# A helical minibinder at the surface of transmembrane protein 256 homolog

The starting design was a 94-residue minibinder that laid its first and third helices against a helical surface of its target, the eukaryotic transmembrane protein 256 homolog. All structures and binding effects described here were computed, not measured.

Target sequence: MAAVASVGQSVFYKIAGVSGFFAVIAGAYGSHAPSLNKPEAVKYKEVMQTGNLYHLVHTIVLLAVPFANKPKLVGGIFVTGMTLFSGSCYVVALAQNRKLGRLAPVGGTLLMAGWLAFLL

Starting binder sequence: SKKEERKLALALLKLHKEFQLKVFKMFGGDDKEVKQLKKAYKKQEKKVKKNPKALGLAFLAIFLAASALFDGEPDKADKAVDKIEKVIDKEAKQ

Here is the predicted structure of the unmutated complex.
């Protein structure tokens, strides 16, 4: 009961709230943005949608992070990984420039590491 | 055990490969670039099989190769992989 009550005080719970708010906005924007609904932008719309999916999923994971054995490590890895992966997806999609996505592999690797860090 | 460490390292590299190739293709990687990245993974699989502790350096080699391919510089990608493999080989002798 005390551990459950303190979850709302965790910085990762608050980060999840803010992150989730912007994930919803990004999803709505990605669906309706004129620049992404052009036939030549189909690939970039897919990138936007993937970035939004991973953003939302890992935002939800941040709600579980306070229960981890090492919440600062797990949460730090996920926040960094989300920023690099989904951030890269959003920037690539909106600028329509794949060179801006070079940090996505690092972000993806961090997301994988974050899940494994729950085991520590 | 060394056998279990090797199995885990190879499994992680294989999962990393499957995910990262999908991401690379999504970001516009063409067939030539994908083939080159697959070759880089094969080279790293060989190194990690011999020395599971090289997994971190293997990930670095893949990141540098992918980054160079994003810039349209396939020769830089090959050079980066070769540099990291020399580091891996040097570490294995020590």
């Amino acid at each position: 009961m005390a551990a459950v009550a303190s979850v709302g005080q965790s910085v990762f719970y608050k980060i999840a709230g803010v992150s989730g708010f912007f994930a919803v906005i990004a999803g709505a924007y990605g669906s309706h943005a004129p620049s992404l609904n052009k036939p030549e932008a189909v690939k970039y719309k897919e990138v936007m949608q993937t970035g939004n999916l991973y953003h939302l999923v890992h935002t939800i994971v941040l709600l579980a992070v306070p229960f981890a054995n090492k919440p600062k490590l797990v949460g730090g890895i996920f926040v960094t990984g989300m920023t690099l992966f989904s951030g890269s997806c959003y920037v690539v999609a909106l600028a329509q420039n794949r060179k801006l996505g070079r940090l996505a592999p690092v972000g993806g690797t961090l997301l994988m590491a974050g899940w494994l860090a729950f085991l520590l | 055990s060394k056998k279990e460490e090797r199995k885990l390292a190879l499994a992680l590299l294989k999962l990393h490969k499957e995910f990262q190739l999908k991401v690379f293709k999504m970001f516009g990687g063409d067939d030539k670039e994908v083939k080159q990245l697959k070759k880089a993974y094969k080279k790293q699989e060989k190194k990690v099989k011999k020395n599971p502790k090289a997994l971190g350096l293997a990930f670095l080699a893949i990141f540098l190769a992918a980054s160079a391919l994003f810039d349209g510089e396939p020769d830089k990608a090959d050079k980066a992989v070769d540099k990291i493999e020399k580091v891996i080989d040097k570490e294995a002798k020590q």

On binder helix 1, His16 and Gln20 hydrogen-bonded to target Thr109, while Phe19, Val23, Met26 and Phe27 covered a largely nonpolar patch that included target Val47, Tyr54 and Phe85. Binder helix 3 set Phe63 and Phe70 along the target stretch from Arg98 to Val106. Salt bridges joined binder Glu33, on helix 2, to target Arg98, and binder Asp71 to target Arg102.

Every mutation below was made in the binder, and each step was built on and compared with the best design so far.

## The helix 1 face and the contact near target Arg98

In step 1, the predicted outcome of p.Phe27Tyr was a large loss of binding. Phe27 had nestled among target Val47, Cys89, Val92, Gly101 and Ala104, and the variant could not be placed reliably on the target. Tyrosine adds only a hydroxyl, but this nonpolar pocket may have offered it neither room nor a hydrogen-bond partner.

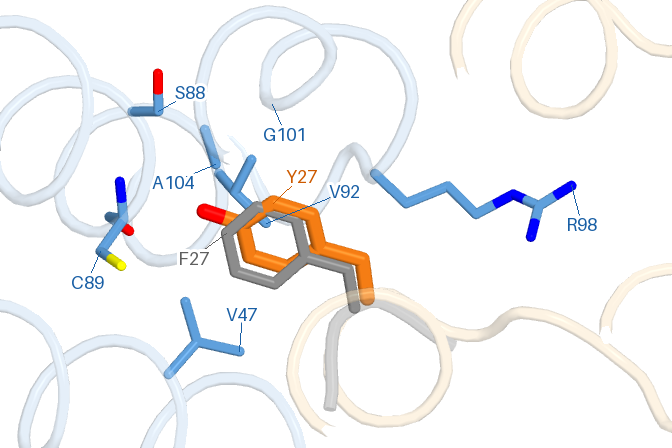
Binder p.Phe27Tyr is shown with the old side chain in gray, the new one in orange, and target residues including Val47, Cys89, Val92 and Ala104 in blue. Only one of the repeated predictions is pictured each time, with dashes for its possible hydrogen bonds; some don't hold up in repeat predictions, and the text doesn't count them.

The p.Met26Tyr variant of step 2 was predicted to bind far worse. Met26, on helix 1, had rested against target Val47 and Thr50, whereas the variant gave no trustworthy complex. A flexible methionine can mold itself to a surface, and a broad, rigid ring probably could not do so here.

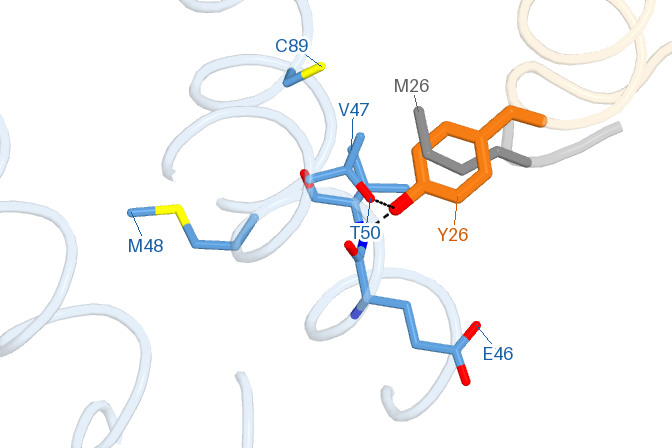
Binder p.Met26Tyr is shown beside target Glu46, Val47 and Thr50.

In step 3, the modelled interaction between the target and the p.Phe70Glu variant suffered greatly. The ring of Phe70 had lain against target Arg98, Arg102 and Pro105. Glutamate might seem a natural partner for those arginines, yet no convincing binding mode emerged. Any charge attraction apparently failed to repay the cost of stripping water from a carboxylate.

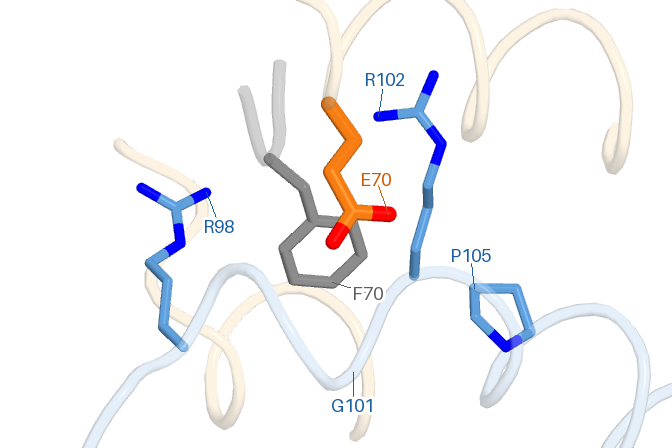
Binder p.Phe70Glu is shown with target Arg98, Arg102 and Pro105.

Step 4 evaluated p.Phe19Leu together with p.Phe27Trp, and this binder was expected to bind much more weakly. Phe19 had touched target Tyr54, Phe85 and Gly108, while Phe27 had occupied the pocket by target Cys89. Leucine may have underfilled one site, or tryptophan overfilled the other. With the new arrangement uncertain and both mutations made at once, neither could be blamed alone.

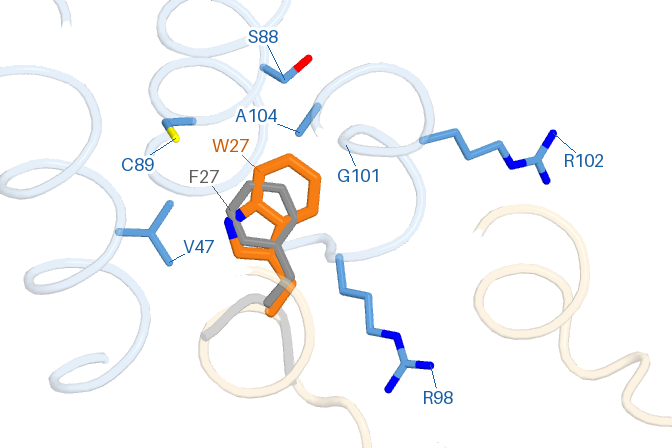
Binder p.Phe27Trp is shown among target Val47, Cys89, Gly101 and Ala104.

The computed outcome of p.Phe19Tyr, in step 5, was a loss of binding, though a milder one than those before it. No dependable structure showed where the tyrosine went. Its hydroxyl plausibly disturbed the fit that phenylalanine had made against target Tyr54, Phe85 and Gly108.

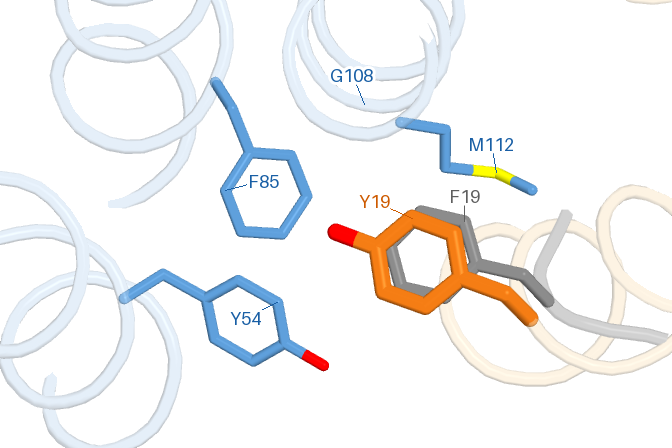
Binder p.Phe19Tyr is shown with target Tyr54, Phe85, Gly108 and Met112.

In step 6, the p.Phe70Asp variant was predicted to bind far worse. Like glutamate, aspartate replaced the ring beside target Pro105 with a charge and left the binder's placement unresolved. Similar results from acids of different lengths suggested that the trouble lay in the carboxylate more than in its reach.

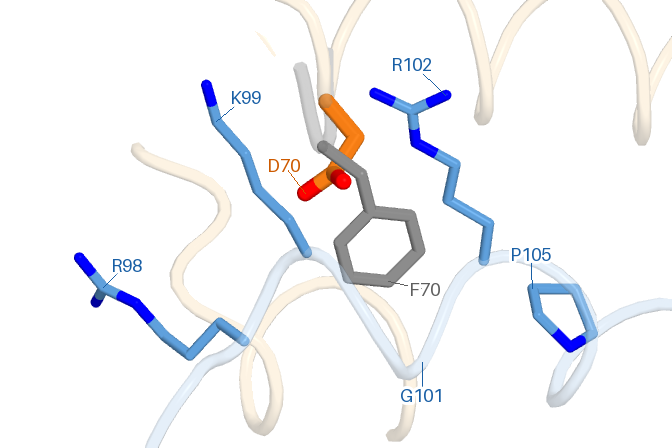
Binder p.Phe70Asp is shown near target Arg98, Lys99, Arg102 and Pro105.

The modelled interaction with the p.Phe27Val variant, in step 7, suffered severely. Its contacts could not be established, but valine was probably too short to span the pocket from target Val47 to Ala104 as phenylalanine had. Being nonpolar did not appear to be enough. The starting design remained the best design so far.

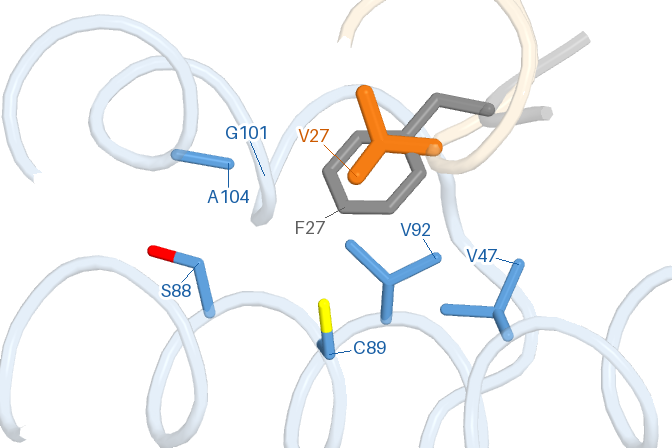
Binder p.Phe27Val is shown among target Val47, Cys89, Val92 and Ala104.

## Helices 2 and 3 along target Arg98 to Thr109

Step 8 evaluated p.Phe63Tyr, and this binder was expected to bind about as strongly as the start. The tyrosine kept phenylalanine's contact with target Val106 but not with Leu103, and the backbone of binder Leu69 lost its hydrogen bond to target Arg98. This helix 3 site seemed more tolerant of a hydroxyl than positions 19 and 27, but the mutation was not kept.

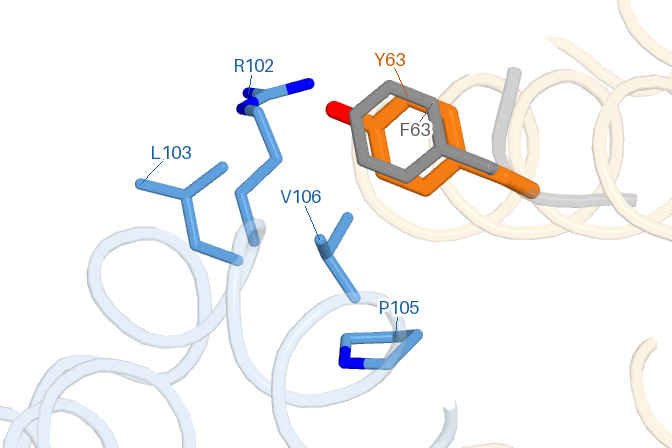
Binder p.Phe63Tyr is shown beside target Leu103, Pro105 and Val106.

In step 9, the predicted outcome of p.Phe70Leu was a gain in binding. The ring's packing against target Arg98, Arg102 and Pro105 gave way to a hydrogen bond from the backbone of Leu70 to Arg98. A smaller side chain that was still nonpolar may have let the main chain settle more favorably, although the contacts did not fully explain the gain. This became the best design so far.

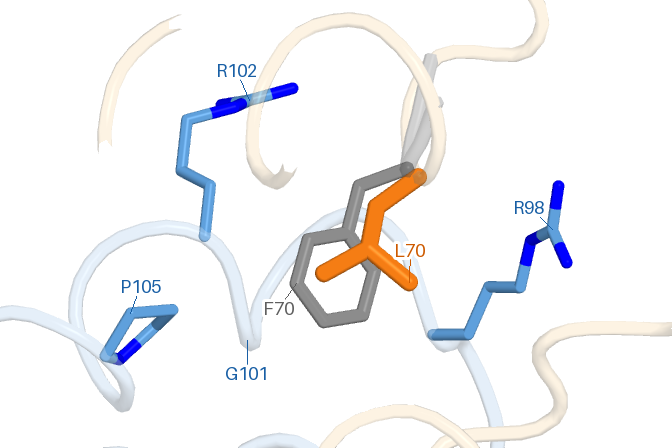
Binder p.Phe70Leu is shown with target Arg98, Gly101, Arg102 and Pro105.

The p.Glu33Lys variant of step 10 was predicted to bind far worse. Glu33 had reached from helix 2 to form a salt bridge with target Arg98, and with its charge reversed no credible complex was found. Lysine presumably turned attraction into repulsion at an arginine that also held the binder's backbone. Glu33 stayed.

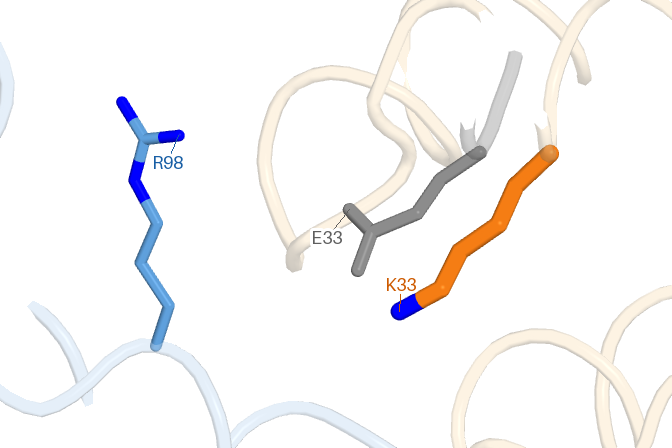
Binder p.Glu33Lys is shown with target Arg98.

In step 11, the modelled interaction with the p.Ala66Met variant benefited greatly. Ala66, on helix 3, had only grazed target Pro105, whereas methionine packed against it. The longer side chain probably filled a gap over the nonpolar proline ring, which illustrates why a small residue just short of the target deserves attention. Met66 was carried forward with Leu70.

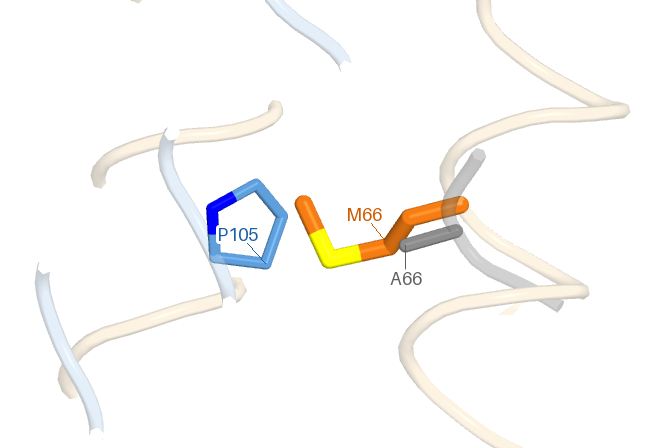
Binder p.Ala66Met is shown next to target Pro105.

Step 12 combined p.Phe63Asp with p.Leu70Tyr, and this binder was expected to bind more strongly than the best design so far. Phe63 had by then been lying against target Pro105, Val106 and Thr109. Aspartate still touched Pro105 and Val106, and it hydrogen-bonded to Thr109, whose hydroxyl suits a carboxylate. Tyr70 exchanged leucine's contacts with target Arg98 for packing against Gly101, Arg102 and Pro105, while binder Ser67 gained a hydrogen bond to the backbone of target Arg102. This step alone could not divide the credit, and both mutations were kept.

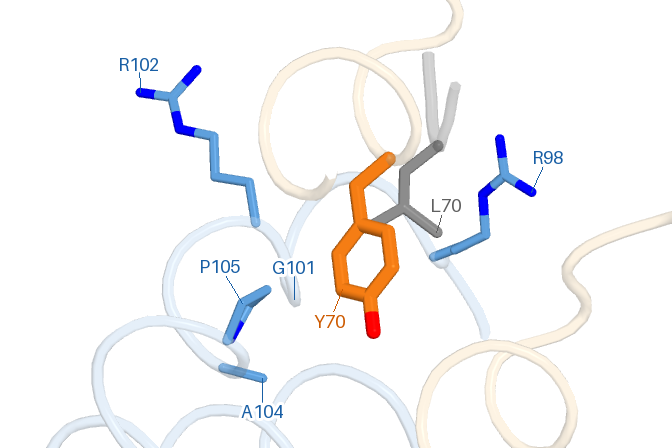
Binder p.Leu70Tyr is shown with target Arg98, Gly101, Arg102 and Pro105.

## Binder position 67 beside target Arg102

The computed outcome of p.Ser67Asp, in step 13, was a loss of binding. Serine had sat against target Arg102 and hydrogen-bonded to its backbone. Aspartate formed a salt bridge with that arginine instead, and binder Asp71 gained packing against it. The new bridge may have been worth less than the backbone bond, particularly with other binder acids close by, and the mutation was dropped.

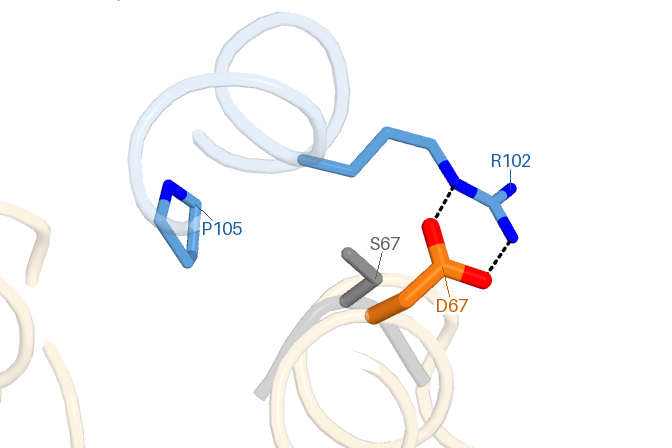
Binder p.Ser67Asp is shown beside target Arg102 and Pro105.

The p.Ser67Gln variant of step 14 was predicted to bind about as well as the best design so far. Glutamine gave up the backbone hydrogen bond and merely brushed target Arg102, Leu103 and Val106. That bond therefore seemed dispensable, which pointed to aspartate's charge or shape as the likelier problem in step 13. Ser67 was retained.

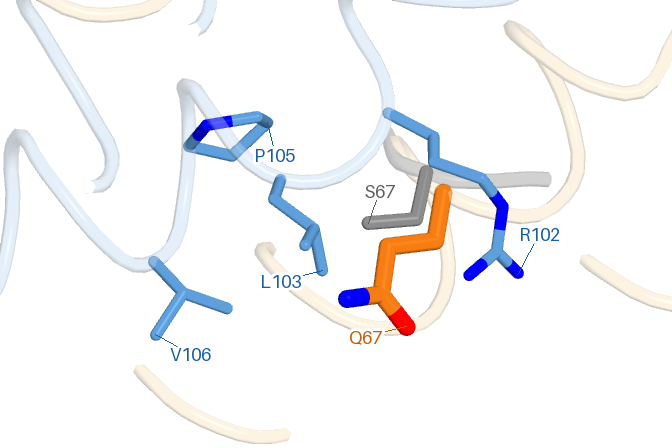
Binder p.Ser67Gln is shown near target Arg102, Leu103 and Val106.

## Helices 1 and 3 around target Thr50, Pro105 and Thr109

In step 15, the modelled interaction with the p.Met26Lys variant was essentially unaffected. Methionine's packing against target Glu46, Val47 and Thr50 was replaced by a hydrogen bond to Thr50, and binder Asp71 gained packing against target Arg102. Set beside the tyrosine of step 2, this suggested that a slender, flexible side chain mattered more here than a nonpolar one. Met26 stayed.

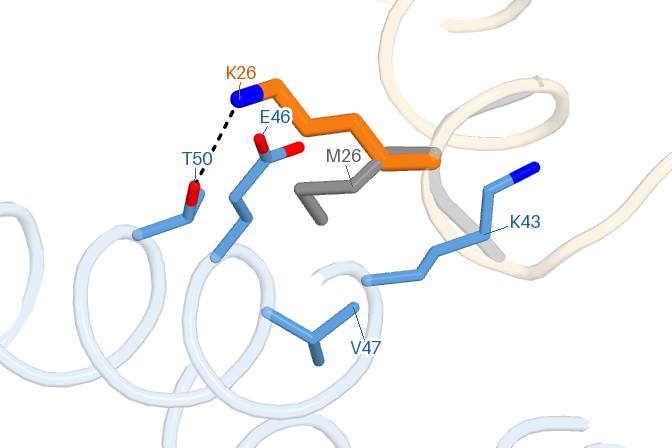
Binder p.Met26Lys is shown with target Lys43, Glu46, Val47 and Thr50.

Step 16 evaluated p.Tyr70Leu, and this binder was expected to bind more strongly, becoming the best design so far. Leucine gave up tyrosine's contacts with target Gly101 and Arg102, kept Pro105, and restored the bond from its own backbone to Arg98. Binder Phe19 also gained contact with target Met112. The design now differed from that of step 11 only by Asp63, so the gain in step 12 appeared to have come from p.Phe63Asp, despite the tyrosine.

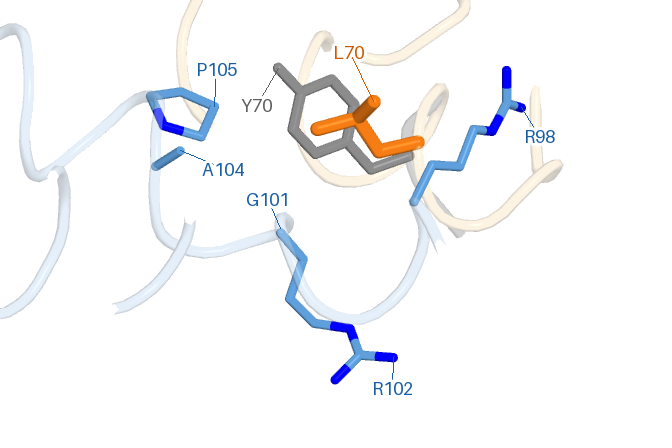
Binder p.Tyr70Leu is shown with target Arg98, Gly101, Arg102 and Pro105.

In step 17, the predicted outcome of p.His16Phe was a loss of binding. His16, on helix 1, had hydrogen-bonded to target Thr109 and leaned on Met112. Phenylalanine touched both but could not make the bond, and binder Gln20 lost its packing against target Pro105. Covering a hydroxyl while removing one of its partners was the likely cost, and His16 was retained.

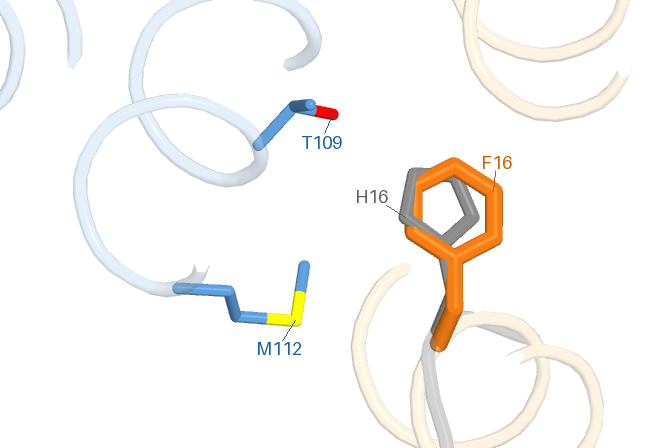
Binder p.His16Phe is shown beside target Thr109 and Met112.

## The interface as a whole

The best design overall was that of step 16, carrying p.Phe63Asp, p.Ala66Met and p.Phe70Leu, all on helix 3. It was predicted to bind far better than the start, and its interface was modelled with confidence.

Final binder sequence: SKKEERKLALALLKLHKEFQLKVFKMFGGDDKEVKQLKKAYKKQEKKVKKNPKALGLAFLAIDLAMSALLDGEPDKADKAVDKIEKVIDKEAKQ

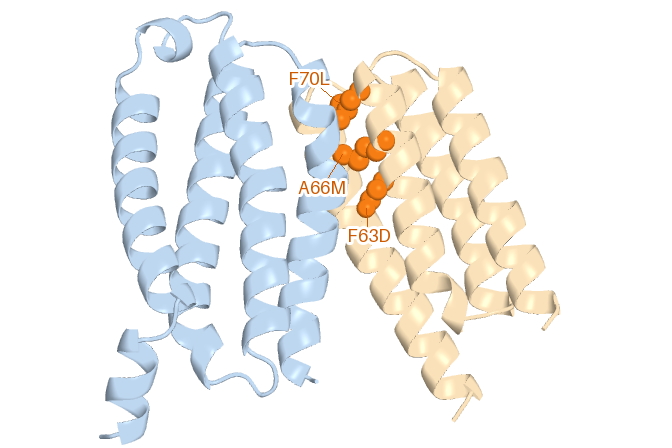
The whole final complex is shown with the target in pale blue, the binder in pale orange, and the side chains that differ from the start as orange spheres.

On binder helix 1, the predictions favored phenylalanine at position 19, against target Tyr54 and Phe85, and at 27, in the pocket by target Val47 and Cys89. They also favored a hydrogen-bonding histidine at 16 and a flexible methionine or lysine at 26. On helix 2, they favored keeping Glu33 opposite target Arg98.

On helix 3, they favored methionine at 66 to reach target Pro105, aspartate at 63 to pair with target Thr109, and leucine over an aromatic ring at 70. A neutral polar residue, serine or glutamine, suited position 67.

The choices to avoid, according to the predictions, were phenylalanine at binder position 16, tyrosine at 19, 26 or 27, valine at 27, a positive charge at 33, and acids at 67 or 70, however inviting the nearby target arginines looked.